# Tuning a nanobody against a Wzt C-terminal domain

The target, a Wzt C-terminal domain-containing protein from Verrucomicrobiae: MNSIIPNLQQFQLEELGKTPMVDNPNAEISFKVDLEPSRVTKRILVGIRDESCNRGITVAVYPATGEVCDLSNGGGVIGYLSQSPVSPGSPIACDLTLYRFGANFVCSVRIQGEIFLYPAFSLEGNTRLTAFVGQEGESEDQRLSWSRLRLDVLEQPAAA

The starting nanobody: QVQLQESGGGLVQAGGSLRLSCAASGNIGIILAMGWYRQAPGKERELVAGIISTGITDYADSVKGRFTISRDNAKNTVYLQMNSLKPEDTAVYYCAVIVLDLNGPKPLLRYWGQGTQVTVSS

Co-folded model of the target and the binder:
Amino acid sequence: MNSIIPNLQQFQLEELGKTPMVDNPNAEISFKVDLEPSRVTKRILVGIRDESCNRGITVAVYPATGEVCDLSNGGGVIGYLSQSPVSPGSPIACDLTLYRFGANFVCSVRIQGEIFLYPAFSLEGNTRLTAFVGQEGESEDQRLSWSRLRLDVLEQPAAA
Amino acid sequence: QVQLQESGGGLVQAGGSLRLSCAASGNIGIILAMGWYRQAPGKERELVAGIISTGITDYADSVKGRFTISRDNAKNTVYLQMNSLKPEDTAVYYCAVIVLDLNGPKPLLRYWGQGTQVTVSS
Repeated sequence: MNSIIPNLQQFQLEELGKTPMVDNPNAEISFKVDLEPSRVTKRILVGIRDESCNRGITVAVYPATGEVCDLSNGGGVIGYLSQSPVSPGSPIACDLTLYRFGANFVCSVRIQGEIFLYPAFSLEGNTRLTAFVGQEGESEDQRLSWSRLRLDVLEQPAAA
Repeated sequence: QVQLQESGGGLVQAGGSLRLSCAASGNIGIILAMGWYRQAPGKERELVAGIISTGITDYADSVKGRFTISRDNAKNTVYLQMNSLKPEDTAVYYCAVIVLDLNGPKPLLRYWGQGTQVTVSS
């Protein structure tokens, strides 16, 4: 792991995939996954980033309180899930979307169907994005259960 | 649904100026980005200039120092001032707007204008 964000040191991380090189200034990137925290999971983490510069979306969720945090752009709480606590064993649906707009990526974070505002970020040149998940908790031997993975790079159609 | 009204294109001699406008209307969510792309025949659509909701601007290298993007938030309108035009700037210019749709099935939506022709004669 060659791109460690300081706030991620306590997480057990798992790479789920990489995009092809994103060289289209209009690209849409969609990362969807359902995460299933255990009873001992303190936080789950879901993100998609350029590993070389640690820019992208990195979001943590506390299942017990519904707190949702941005871990990459100065940190902090970006909101709360309206239904908390999340029951152990129930999936948390994560939907991260990036629209490239030149050098900028505008972002959407949807957790359990609820949208959270997330700052845009910029990257110089073309990039390959890595989708990843993680968990923090007392059980170091359990992997985070996940399902329904999609990682897509789509071009937007020409204007109608 | 969002509608984009583009204006300001046309024919101009090299060294001249044009000002493009693009106004967004309809059930607009939160606008995250506005800007201009262009496409010359046989080429891919490229970003010319963009402005995101924080005010940060981005320009293609070929237009830096000649083109200026600005926005009027009250009117949901983006402008592109194009100075010192060159024949290489000849293209169809497309307004692009990205919105956050809080209630729809797809959280980010990109809208394109119909395009306006800019022709720079030598």

The site is a set of strands carrying target Y99, F101, V106, R110 and I115, bordered by target N26 and E28. The nanobody covers it mainly with CDR3, helped by the other CDRs and the framework. Numbering is sequential along each chain rather than by an antibody scheme, and residues belong to the binder unless marked as the target's. Every structure and outcome here is computed, and none is measured.

## CDR3 and the target strands

The first candidate is R110T. Binder R110, in CDR3, hydrogen-bonds to the backbone of target N26 and R100 and rests against target N26, Y99 and Q156. If R110T is introduced, the predicted verdict for binding is impairment. Threonine only grazes target Y99 and Q156, probably being too short to replace the arginine's hydrogen bonds. The starting sequence remains the working design.

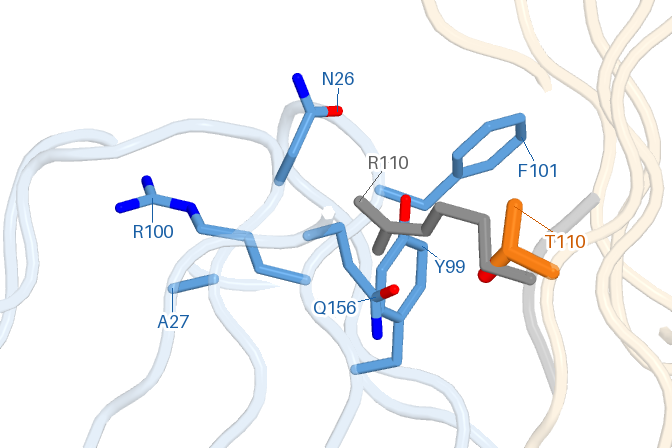
R110T near target N26, Y99, R100 and Q156, with the old side chain gray, the new one orange and the target blue. The close-ups each come from a single predicted structure, whose polar contacts are dashed; a bond that most other predictions lack is treated as absent in the text.

Next is I98V, at a CDR3 residue lying against target Y99, F101 and V106. The way I see it, this is a predicted gain for binding. Valine keeps the same partners, so the contacts don't explain the gain, though a smaller branched side chain may sit more comfortably on this hydrophobic patch. I98V joins the working design.

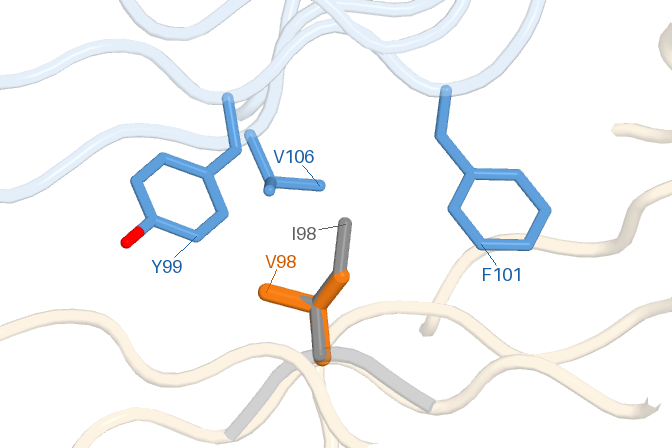
I98V beside target Y99, F101 and V106.

L102R and K106R come as a pair. L102 touches target I115, while K106 makes a salt bridge with target E28 and a hydrogen bond to target Y99. Quick pass on the pair: it seems to hurt predicted binding. R102 adds a hydrogen bond to the backbone of target I115, and R106 keeps the salt bridge but drops the bond to target Y99. Elsewhere, Y37 trades target P25 for a hydrogen bond to target N26, and P105 loses its backbone bond to target R110. The losses may outweigh the additions, and the working design stays put.

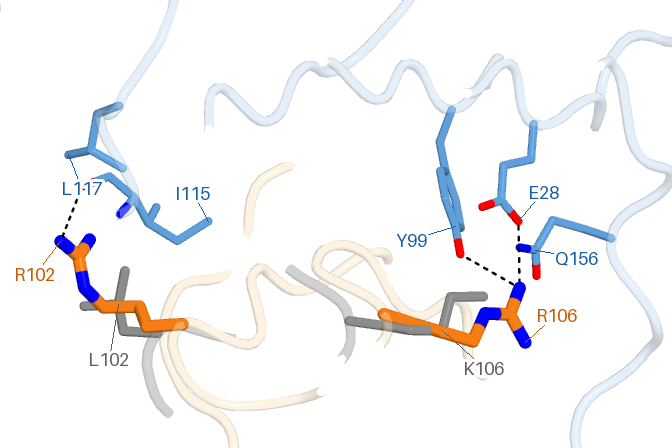
L102R and K106R with target E28, Y99 and I115.

G104S arrives with R110P. G104 bonds through its backbone to target R110, while binder R110 still reaches the backbone of target N26 and R100. Bearing both substitutions, the binder is predicted to bind more strongly. S104 keeps the backbone bond, and P110 gives up the arginine's hydrogen bonds and lies against target Y99 and Q156. Replacing glycine and introducing proline could each stiffen CDR3, but neither can be credited separately. Both are carried forward.

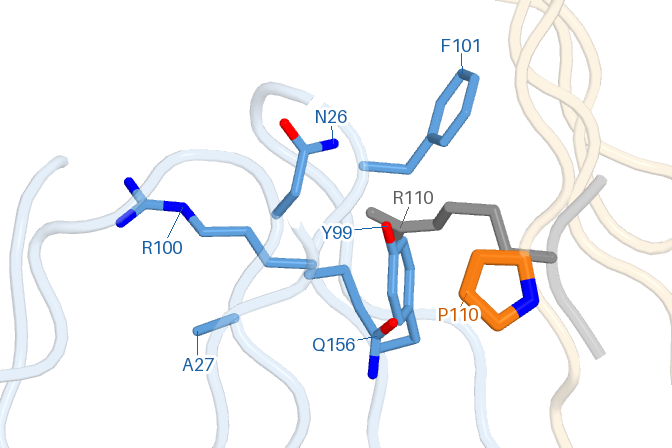
R110P among target N26, Y99, R100 and Q156.

## The CDRs around target F101 and V106

G35S and L100I alter a CDR1 glycine that skims target F101 and a CDR3 leucine that touches target I115. With these in, the expected verdict is severe impairment. The model cannot place the binder reliably, so there are no new contacts to read. Serine may crowd a tight spot, or isoleucine's branching may distort the loop. Neither is kept.

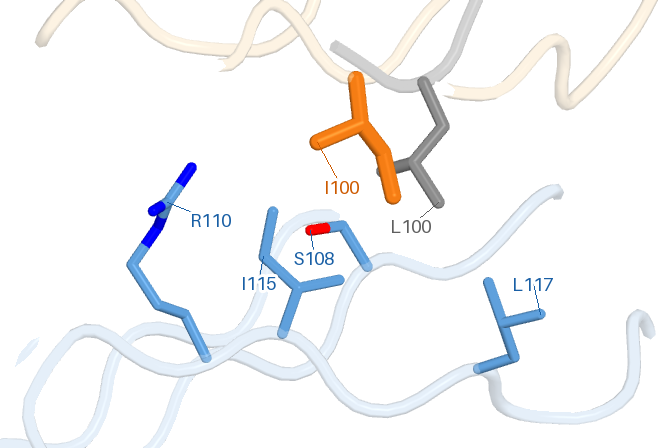
L100I near target S108, R110, I115 and L117.

L32I and I52L swap isomers where CDR1 meets target V106 and CDR2 meets target N104. I read the prediction as a non-event for binding. Each residue keeps its partner, although V98 slips off target V106. Similar size and greasiness probably suffice here, and the working design is unchanged.

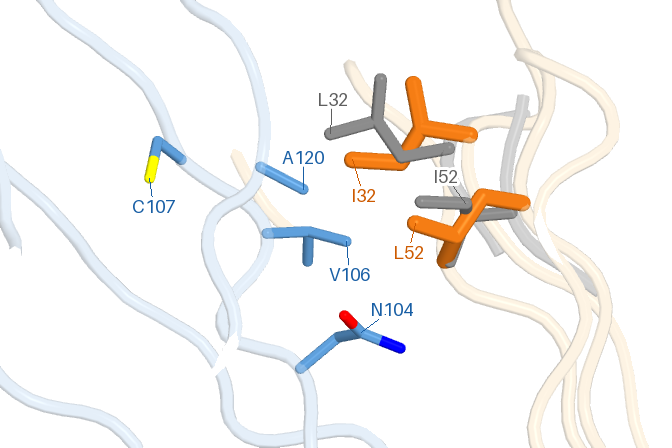
L32I and I52L with target N104 and V106.

L32P is paired with L108K. L32 sits on target V106, and L108, in CDR3, spreads across target T97, L98, Y99, C107 and S108. At a quick pass, this seems to hurt predicted binding badly, and no trustworthy complex emerges. Lysine could bury a charge against the strands, while proline could bend CDR1, so the cause is unresolved. Both are dropped.

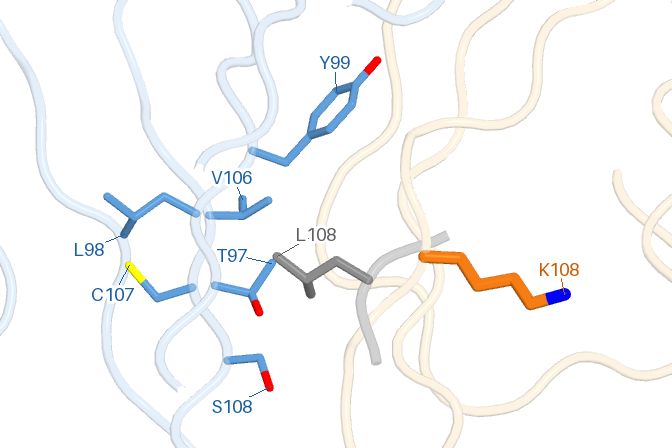
L108K laid onto the earlier design's pose, with target T97, L98, Y99, C107 and S108.

L109A trims a CDR3 leucine that has no consistent contact with the target. Bearing it, the binder is expected to bind with about the same strength. Alanine finds no steady partner either, which likely explains the indifference, even though P105 regains its bond to target R110 and P107 now touches target I115. The working design keeps L109.

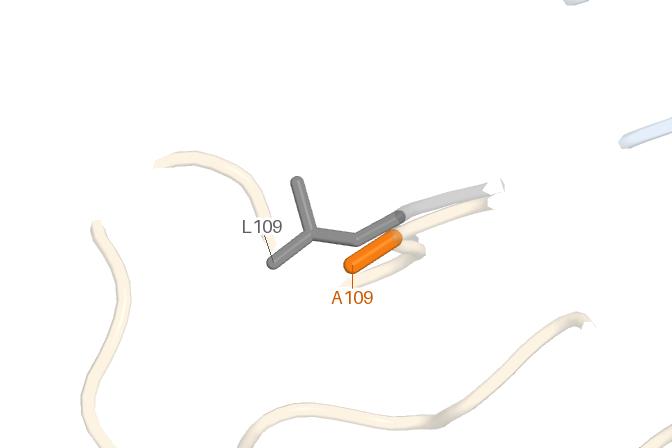
L109A, with no target residue close enough to be drawn.

L32Y, on its own, replaces the CDR1 leucine beside target V106. If it is introduced, the computed verdict is a large impairment. Tyrosine still touches target V106, and L108 picks up that residue too, so the contacts offer no explanation. My guess is that the ring is too bulky for the space. L32 stays.

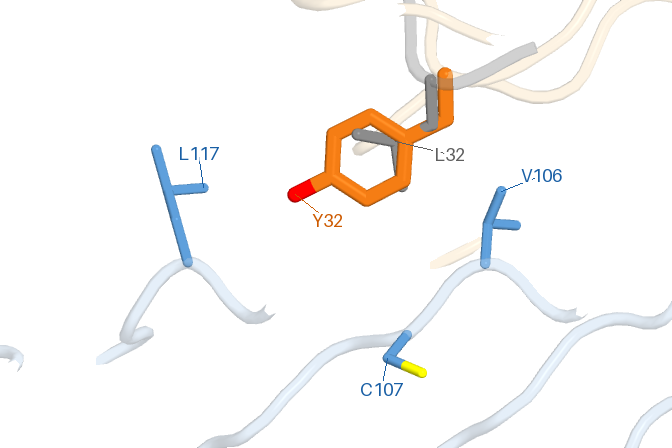
L32Y near target V106, C107 and L117.

L32T and G50P change that same neighbor of target V106 and a CDR2 glycine just within reach of target F101. The way I see it, this is a heavy predicted loss. The binder has no dependable placement. Proline may disrupt the strand leading into CDR2, though the threonine's share cannot be separated out. Neither goes forward.

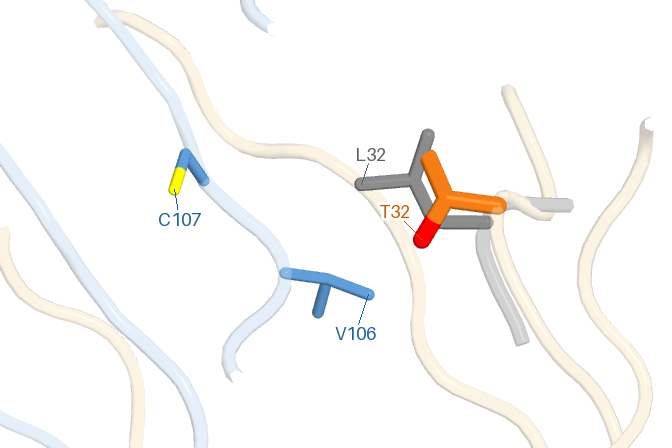
L32T laid onto the earlier design's pose, beside target V106 and C107.

## The CDRs from target E28 to L117

P110Y replaces the CDR3 proline resting on target Y99 and Q156. Quick pass on P110Y: it seems to hurt modelled binding greatly. Tyrosine contacts target N26, Y99 and F101, while Y37 gains target P25 and P107 gains target I115. The extra contacts don't account for a loss, but fitting in the ring may strain the base of the loop. Proline remains.

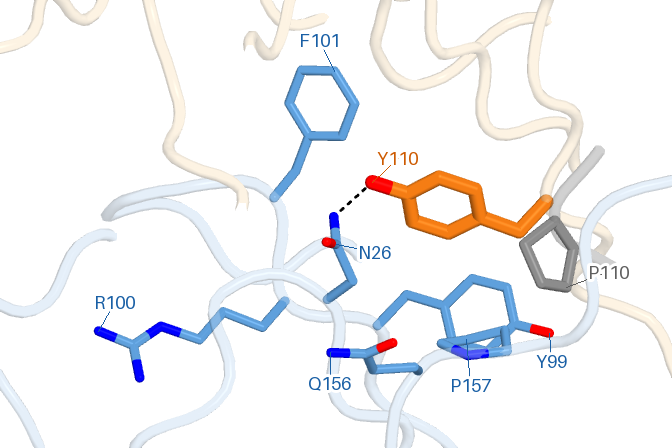
P110Y among target N26, Y99, F101 and Q156.

L102R and K106R now return, on a working design that contains S104 and P110. Here L102 touches target I115 and K106 pairs with target E28. Bearing the two arginines, the binder is predicted to bind more strongly. R102 stays against target I115, hydrogen-bonds to its backbone, and uses its own backbone to bond to target R110. R106 adds packing to the salt bridge, and target V106 passes from V98 to L108.

This time K106 has no bond to target Y99 to lose, and the contacts of Y37 and P105 are undisturbed. The altered loop may therefore let the arginines contribute at less cost. Both enter the working design.

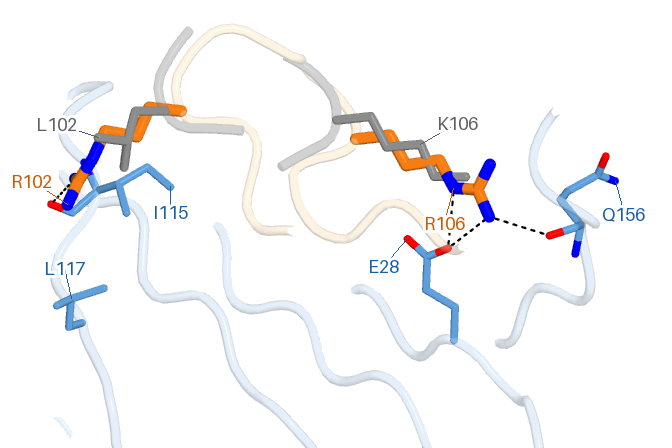
L102R and K106R with target E28, I115, L117 and Q156.

L32K and P110A change residues touching target V106 and Y99, respectively. If both go in, the predicted verdict is essentially no change. Those contacts persist, and the backbones of A110 and L108 gain hydrogen bonds to target Q156. Lysine's hydrocarbon stem may stand in for leucine, and the new bonds may offset lost proline rigidity. The pair is not adopted.

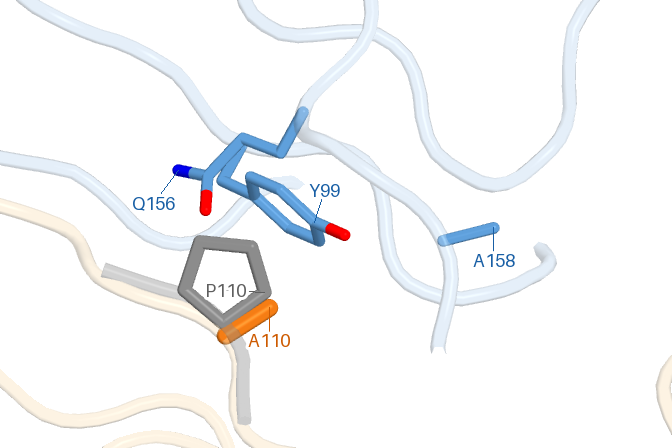
P110A near target Y99, Q156 and A158.

G50P comes with L108E. G50 brushes target F101, and L108 spans target T97 to Y99 and V106 to S108. I read this as a major predicted loss for binding. No credible docking arrangement is found. A buried carboxylate, a distorted strand at position 50, or both could be responsible, and the working design takes neither mutation.

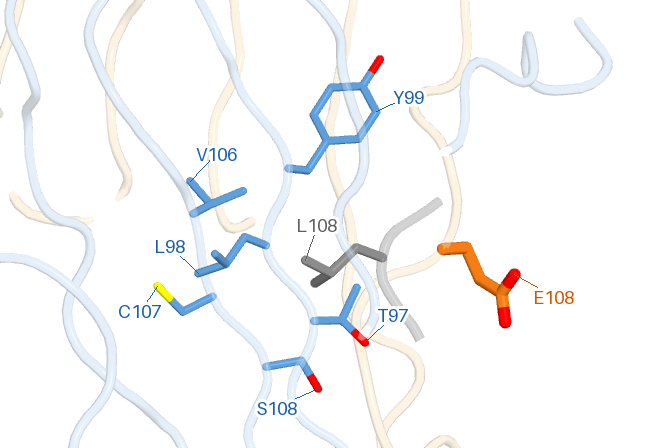
L108E laid onto the earlier design's pose, with target T97, Y99, V106 and S108.

I30Y enlarges a CDR1 residue in glancing contact with target L117. At a quick pass, it seems binding-neutral in the model. Tyrosine settles against target L117, but this peripheral contact may be too exposed to add much. I30 is retained.

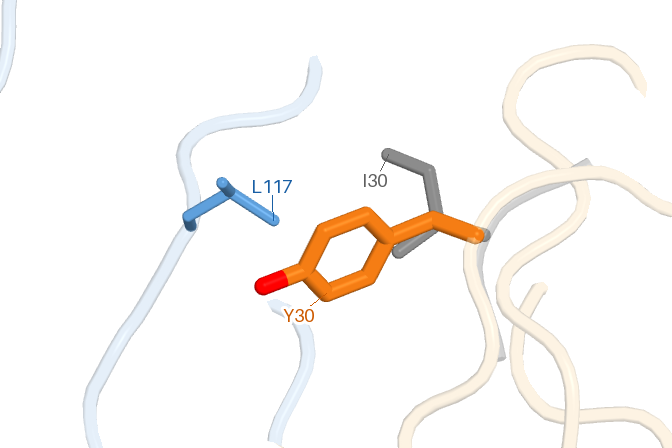
I30Y beside target L117.

## The whole interface

The best design overall carries I98V, L102R, G104S, K106R and R110P, all in CDR3. It is predicted to bind far better than the start, and its interface is modelled with confidence.

Its sequence: QVQLQESGGGLVQAGGSLRLSCAASGNIGIILAMGWYRQAPGKERELVAGIISTGITDYADSVKGRFTISRDNAKNTVYLQMNSLKPEDTAVYYCAVVVLDRNSPRPLLPYWGQGTQVTVSS

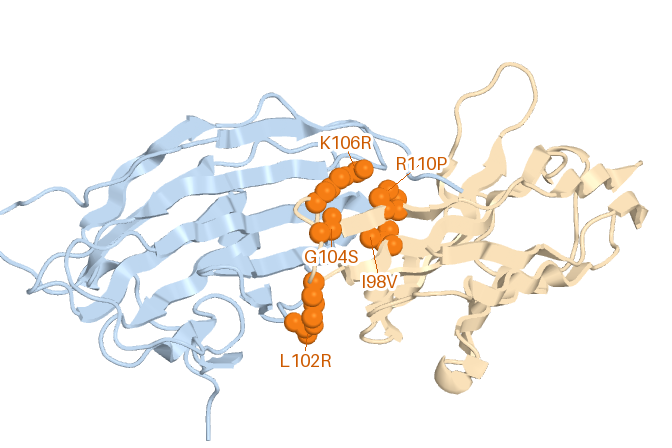
The final complex, with the target pale blue, the binder pale orange and the side chains that differ from the start as orange spheres.

The predictions favor a compact hydrophobic center. A33, Y37, L47, A96 and V98 surround target F101, with valine preferred over isoleucine at 98. L108 lies across the strands, and L100 covers target I115. Position 32 seems to want an aliphatic stretch against target V106: leucine serves, and isoleucine and lysine are tolerated within paired mutations.

Around that center, the favored design has polar anchors: Y37 to target N26, D58 to the backbone of target A103, R106 to target E28, R102 to the backbone of target I115, and the CDR3 backbone to target R110. The arginine pair helps predicted binding only once S104 and P110 are present, so treat those four as a set. At position 110, proline against target Y99 is the favored choice, with alanine a plausible substitute.

The predictions argue against tyrosine at 32 or 110, and against simply exchanging R110 for threonine. They also warn against a charge at 108, proline at 32 or 50, and G35S with L100I, although those warnings all come from paired mutations and cannot be pinned on a single residue.